# Fitting a nanobody to 8-oxo-dGTP diphosphatase

The site on 8-oxo-dGTP diphosphatase posed a mixed chemical problem. Charged side chains and exposed loop backbone lay beside aromatic rings and prolines. Covering nonpolar groups is generally favorable, but covering polar ones strips away their water, a cost that a binder must repay with well-placed partners.

Target sequence: MKVIKVVAAIIHEDHKILIAKRNYGEFDGLFEFPGGKVEPGETGEEAIVREIQEEMHVDIAVERFYTNVQYDYPTFHLDMDCYLCHLEDHHLKLDAHSEVKWIDHDDPSIKWCPADTFVINTLIERGF

Starting nanobody: EVQLVESGGGLVQAGGSLRLSCVASGIILRKYITAWYRQPPGNERDWVATIYDERINYADSVKGRFTVSRDNAKNTLYLQMNSLEPEDTATYYCWDGISPIWGQGTLVTVSS

All structures and outcomes here were computed by prediction rather than measured. Residues are numbered sequentially along each chain, not by an antibody scheme.

In the starting model, the nanobody's CDR2 and nearby framework met the target loop around Glu26 and Asp28, while CDR3 lay against target Tyr71 and its neighbors. Each mutant was made from the incumbent, the best design up to that point.

## CDR2 and its polar partners

The substitution D53G, in CDR2, lowered computed binding. Binder Asp53 had rested against target Lys111 and formed a salt bridge with it, whereas the mutant could not be placed reliably. Losing the charge was a likely cause, though glycine may also have loosened the loop.

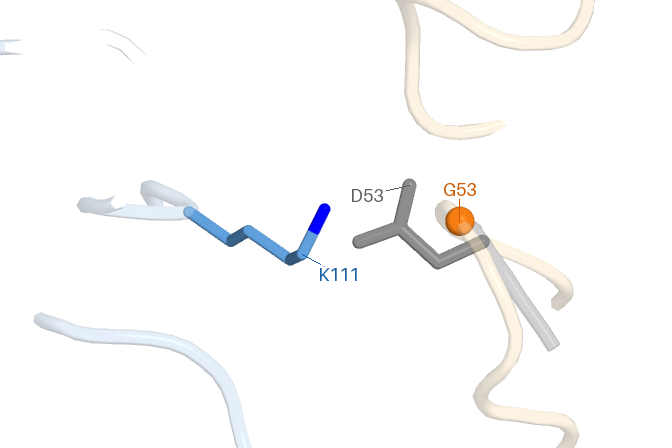
D53G beside target Lys111, with the old side chain in gray, the new one in orange and the target in blue. Throughout, dashed lines are the polar contacts of just the one model drawn; some don't hold up in repeat predictions, and the text doesn't count them.

With N57R, also in CDR2, computed binding fell steeply. Binder Asn57 had touched target Glu26 and hydrogen-bonded to the backbone of Glu26 and Asp28. The mutant had no dependable pose, perhaps because arginine was too long for so close an approach. The starting design remained the incumbent.

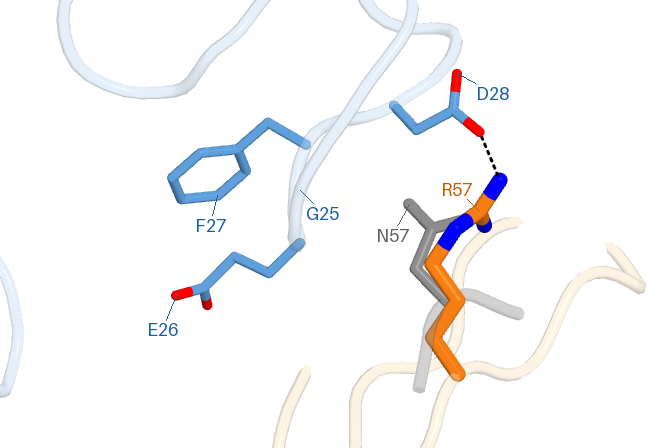
N57R with target Gly25, Glu26, Phe27 and Asp28.

## Across the three CDRs

G97A, in CDR3, raised computed binding and was carried forward. Alanine preserved glycine's backbone hydrogen bond to target Tyr71 and added contact with target Pro114. Its methyl group plausibly filled a small space beside the nonpolar proline ring.

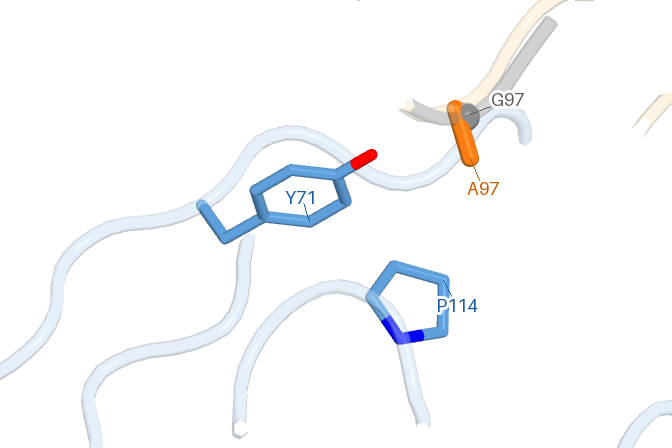
G97A with target Tyr71 and Pro114.

The CDR2 mutant Y52K was far less likely to bind, by the model. Binder Tyr52 had leaned on target Leu30 and hydrogen-bonded to the backbone of target Asp28. No convincing arrangement emerged with lysine, whose flexible, charged chain was probably a poor replacement for a ring next to leucine.

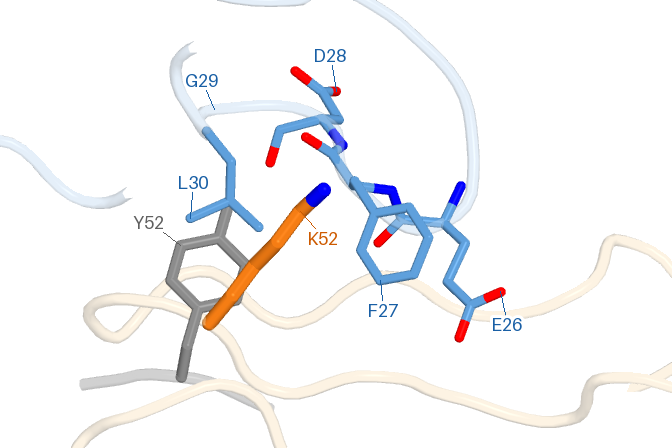
Y52K, laid onto the earlier design's pose, with target residues Glu26 through Leu30.

Computed binding went up with R30S, in CDR1, and this mutant became the incumbent. Neither arginine nor serine touched the target consistently, so the contacts did not explain the gain.

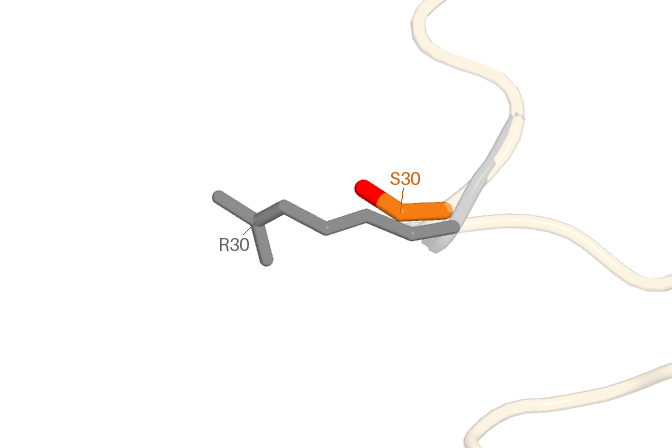
R30S, with no target residue near enough to be drawn.

## CDR3 and the target strand

P100Q left computed binding about level and was not kept. Like the binder's proline, glutamine lay against target Tyr71, and it added a hydrogen bond to the backbone of target Asp72. That bond may only have repaid the cost of dehydrating and ordering a flexible polar side chain.

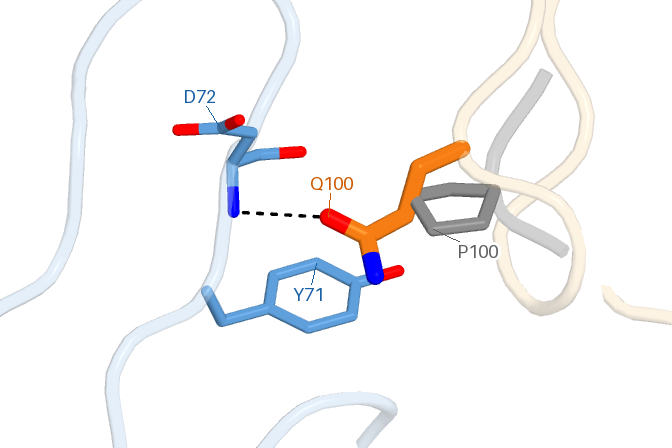
P100Q with target Tyr71 and Asp72.

By the model, A97T made the nanobody less likely to bind, so alanine stayed. Threonine retained the backbone hydrogen bond to target Tyr71 and the contact with target Pro114. Elsewhere, binder Arg55 reached target Gly29, but binder Arg45, Trp95 and Pro100 lost their packing against target Pro74, Tyr73 and Tyr71, respectively. The position seemed to suit a methyl group, while a larger, branched side chain shifted its surroundings.

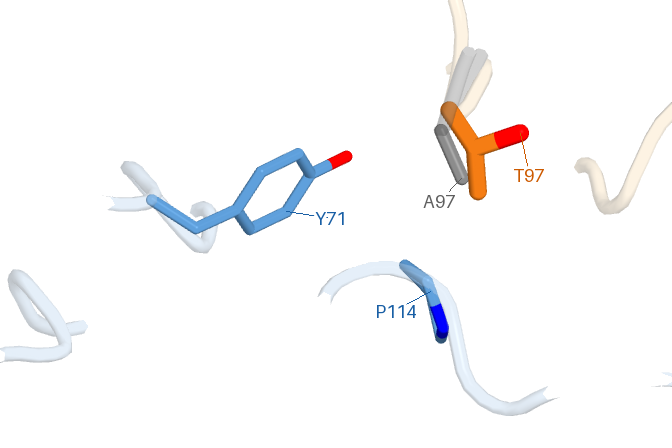
A97T with target Tyr71 and Pro114.

## CDR2 and the acidic loop

N57E sent computed binding sharply down. The hydrogen bonds from binder Asn57 to the target backbone gave way to a complex that could not be modelled with confidence. Glutamate added length and a negative charge, both probably unwelcome near target Glu26 and Asp28.

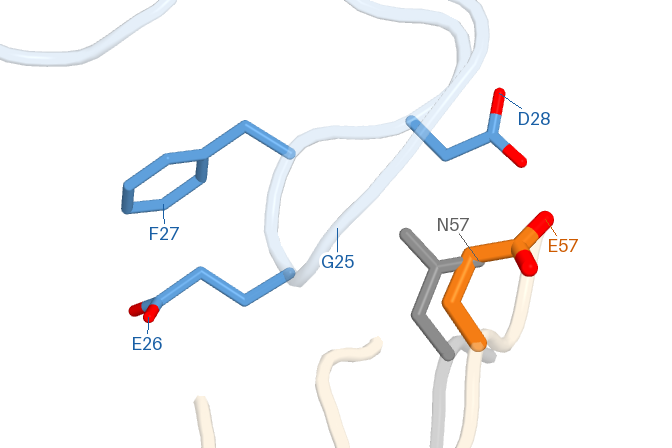
N57E with target residues Gly25 through Asp28.

N57D likewise caused a large drop in computed binding and yielded no reliable pose. Aspartate is nearly the size of asparagine, but it trades the hydrogen-donating amide for a carboxylate. Together with arginine and glutamate, it suggested that the target backbone here called for a short, neutral donor. Binder Asn57 was retained.

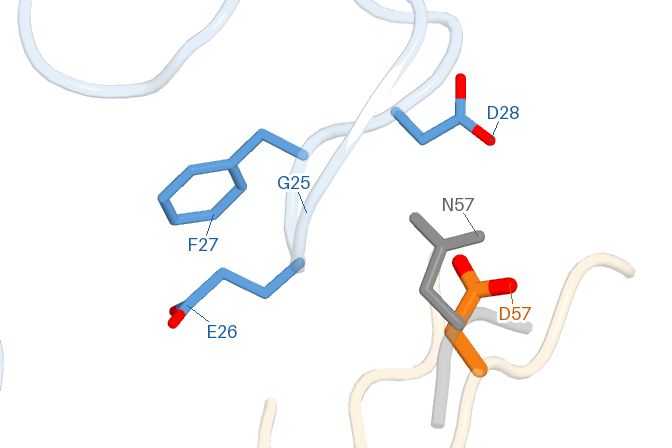
N57D with target residues Gly25 through Asp28.

Y52L reduced computed binding and was set aside. Leucine still met target Leu30 and also touched target Lys111, but lacked tyrosine's hydrogen bond to the target Asp28 backbone. Binder Arg55 gained contact with target Gly29 while losing its salt bridge to Asp28, and binder Arg45 lost its hydrogen bond to the target Pro74 backbone. The setback was milder than with lysine, suggesting that nonpolar bulk did part of tyrosine's job.

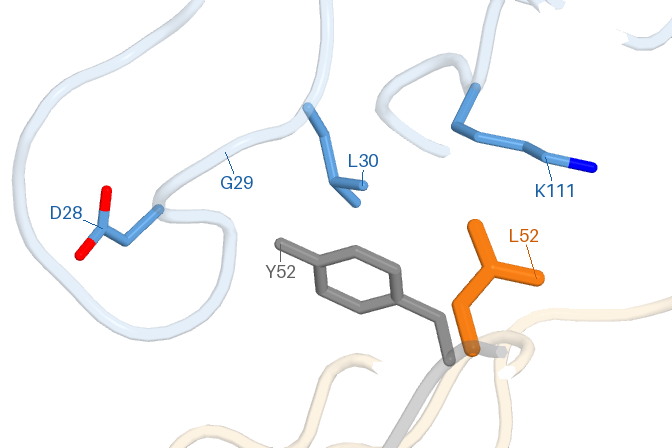
Y52L with target Asp28, Gly29, Leu30 and Lys111.

## CDR1 and the margins of CDR2

Computed binding hardly moved with T34M, in CDR1, and the incumbent stood. Neither side chain made lasting contact with the target. Binder Arg55 lost its hydrogen bond to the target Asp28 backbone, and binder Asn57 its packing against target Glu26, at no evident cost.

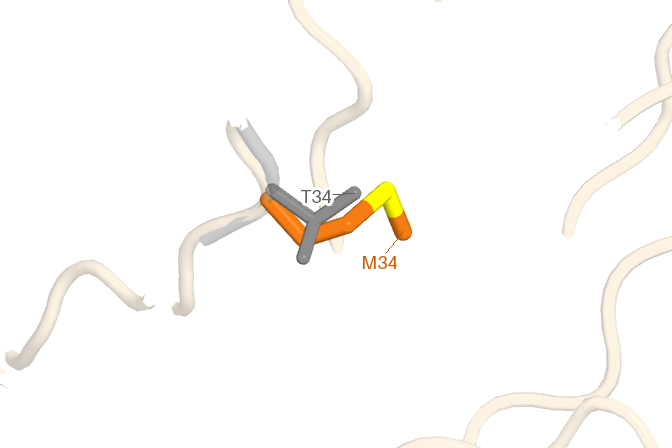
T34M, with no target residue close enough to show.

The CDR1 mutant K31L was more likely to bind, by the model, and became the incumbent. The position had no persistent target contact before or after, and binder Arg45 lost its packing against target Pro74. Nothing in these contacts accounted for the improvement.

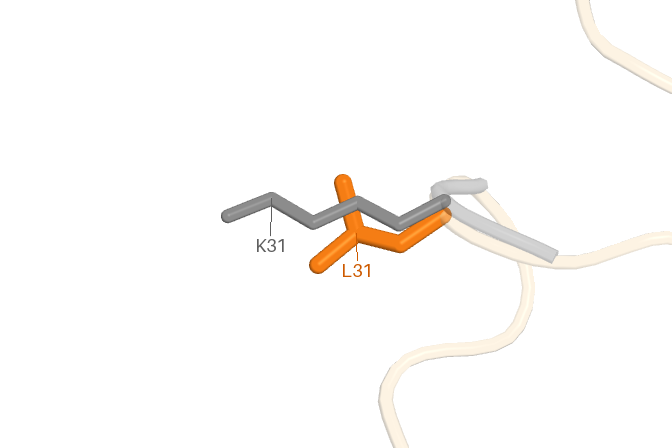
K31L, with no target residue within drawing range.

E54D, in CDR2, made no appreciable difference to computed binding and was not adopted. It shortened an acidic side chain that did not steadily engage the target at either length.

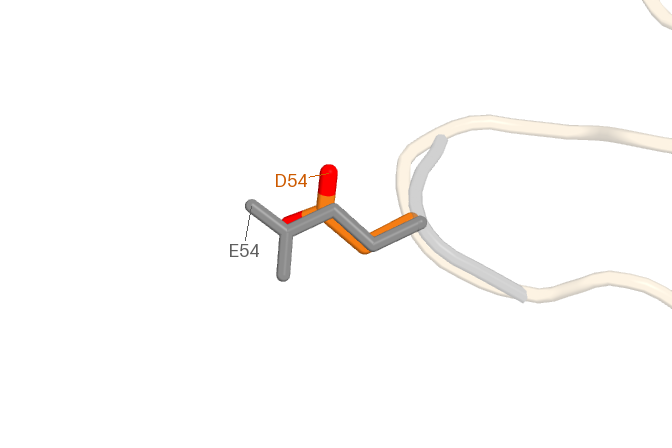
E54D, with no target residue near enough to appear.

With R55T, computed binding stayed about the same, and so the incumbent was unchanged. Binder Arg55 had engaged target Asp28 through packing, a salt bridge and a hydrogen bond to its backbone. Threonine kept none of these, although binder Arg45 regained contact with target Pro74. The salt bridge apparently contributed little on balance, as is common where water competes for the charges.

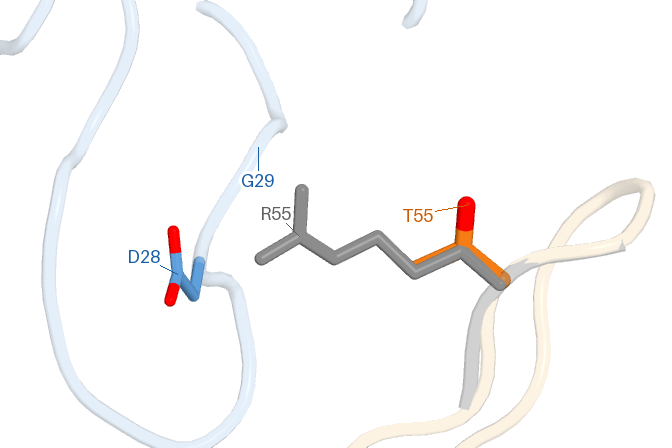
R55T with target Asp28 and Gly29.

R55I increased computed binding and was carried forward. In place of arginine's hold on target Asp28, isoleucine only grazed target Asp28, Gly29, Leu30 and Lys111. However, binder Tyr32 now hydrogen-bonded to the backbone of target Trp112 and Cys113 and rested on Pro114. Binder Trp47 and Tyr52 lost their hydrogen bonds to target Glu26 and the Asp28 backbone, respectively, and binder Trp95 parted from target Tyr73. Since removing arginine had not sufficed with threonine, the gain may have come from this resettling of the interface.

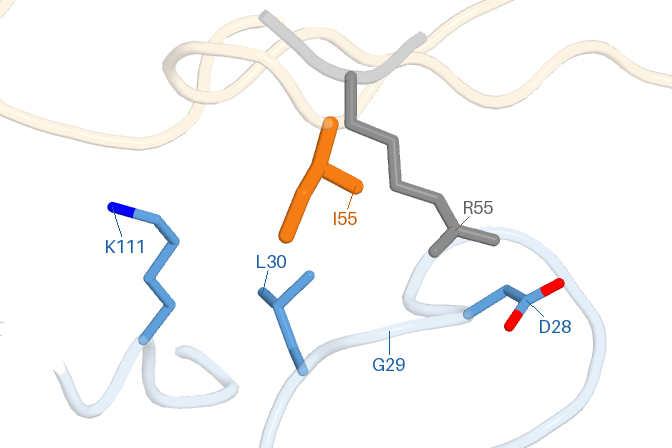
R55I with target Asp28, Gly29, Leu30 and Lys111.

## Ring contacts in CDR2 and CDR3

Y52S left the nanobody much less likely to bind, by the model, and was discarded. Binder Tyr52 had by now been lying against target Leu30 and Lys111, whereas serine reached only Leu30. Binder Tyr32 lost its new contacts, although binder Trp47 recovered its hydrogen bond to target Glu26 and binder Asp53 gained packing against target Lys111. As serine also carries a hydroxyl, the results at this position pointed to the value of tyrosine's broad nonpolar ring.

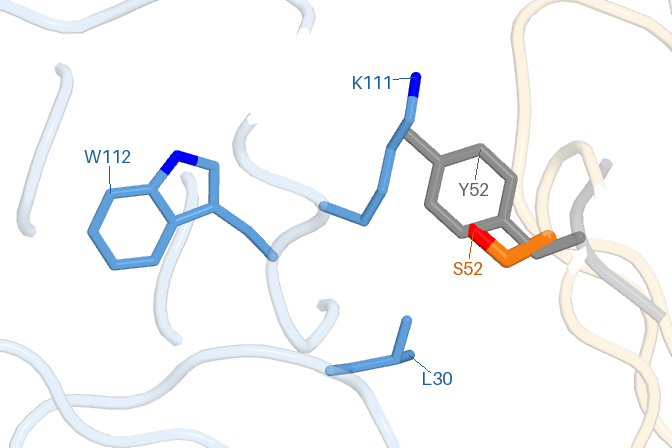
Y52S with target Leu30, Lys111 and Trp112.

Computed binding went down with P100Y, in CDR3, so proline stayed. Either residue contacted target Tyr71, but in the mutant, binder Thr50 lost its packing against target Glu26. The larger ring found no new partner and may have displaced the nanobody in a way that the more flexible glutamine had avoided.

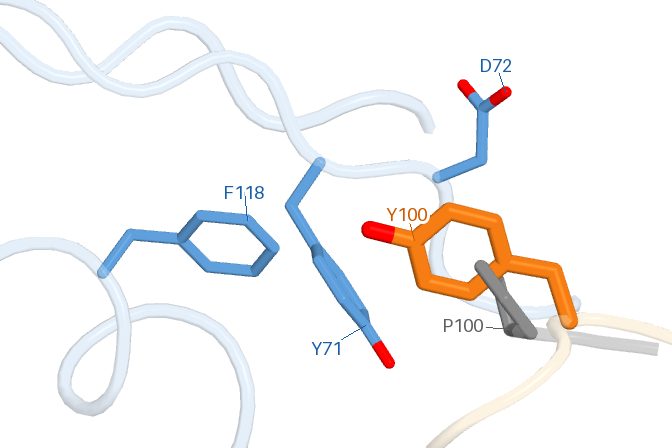
P100Y with target Tyr71, Asp72 and Phe118.

## The interface as a whole

The best design combined G97A, R30S, K31L and R55I. Its computed binding was far above that of the starting nanobody, and its interface was predicted with confidence.

Final sequence: EVQLVESGGGLVQAGGSLRLSCVASGIILSLYITAWYRQPPGNERDWVATIYDEIINYADSVKGRFTVSRDNAKNTLYLQMNSLEPEDTATYYCWDAISPIWGQGTLVTVSS

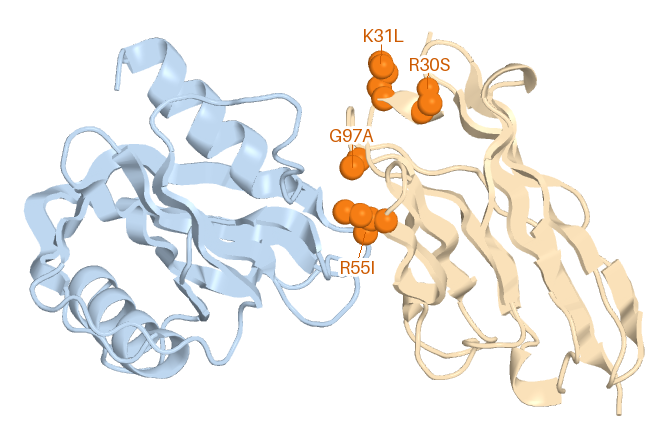
The final complex, with the target in pale blue, the binder in pale orange and the side chains that differ from the start as orange spheres.

For this target, the predictions favored precise polar partners surrounded by close packing. Binder Asn57 supplied a short, neutral amide to the backbone of target Glu26 and Asp28, and binder Asp53 offered a negative charge to target Lys111. Binder position 52 did best with an aromatic ring against target Leu30 and Lys111, and position 97 with alanine beside target Pro114. Binder Tyr37 and Thr50 hydrogen-bonded to target Glu26, while binder Tyr32, Ile33, Trp47, Trp95 and Trp102 provided further packing, though none of these was tested by substitution.

The predictions also preferred isoleucine at binder position 55 and, for reasons the contacts left open, serine at 30 and leucine at 31. Proline and glutamine served about equally at 100. The binder choices they argued against were a charged side chain at 57, glycine at 53, loss of the ring at 52, threonine at 97 and tyrosine at 100.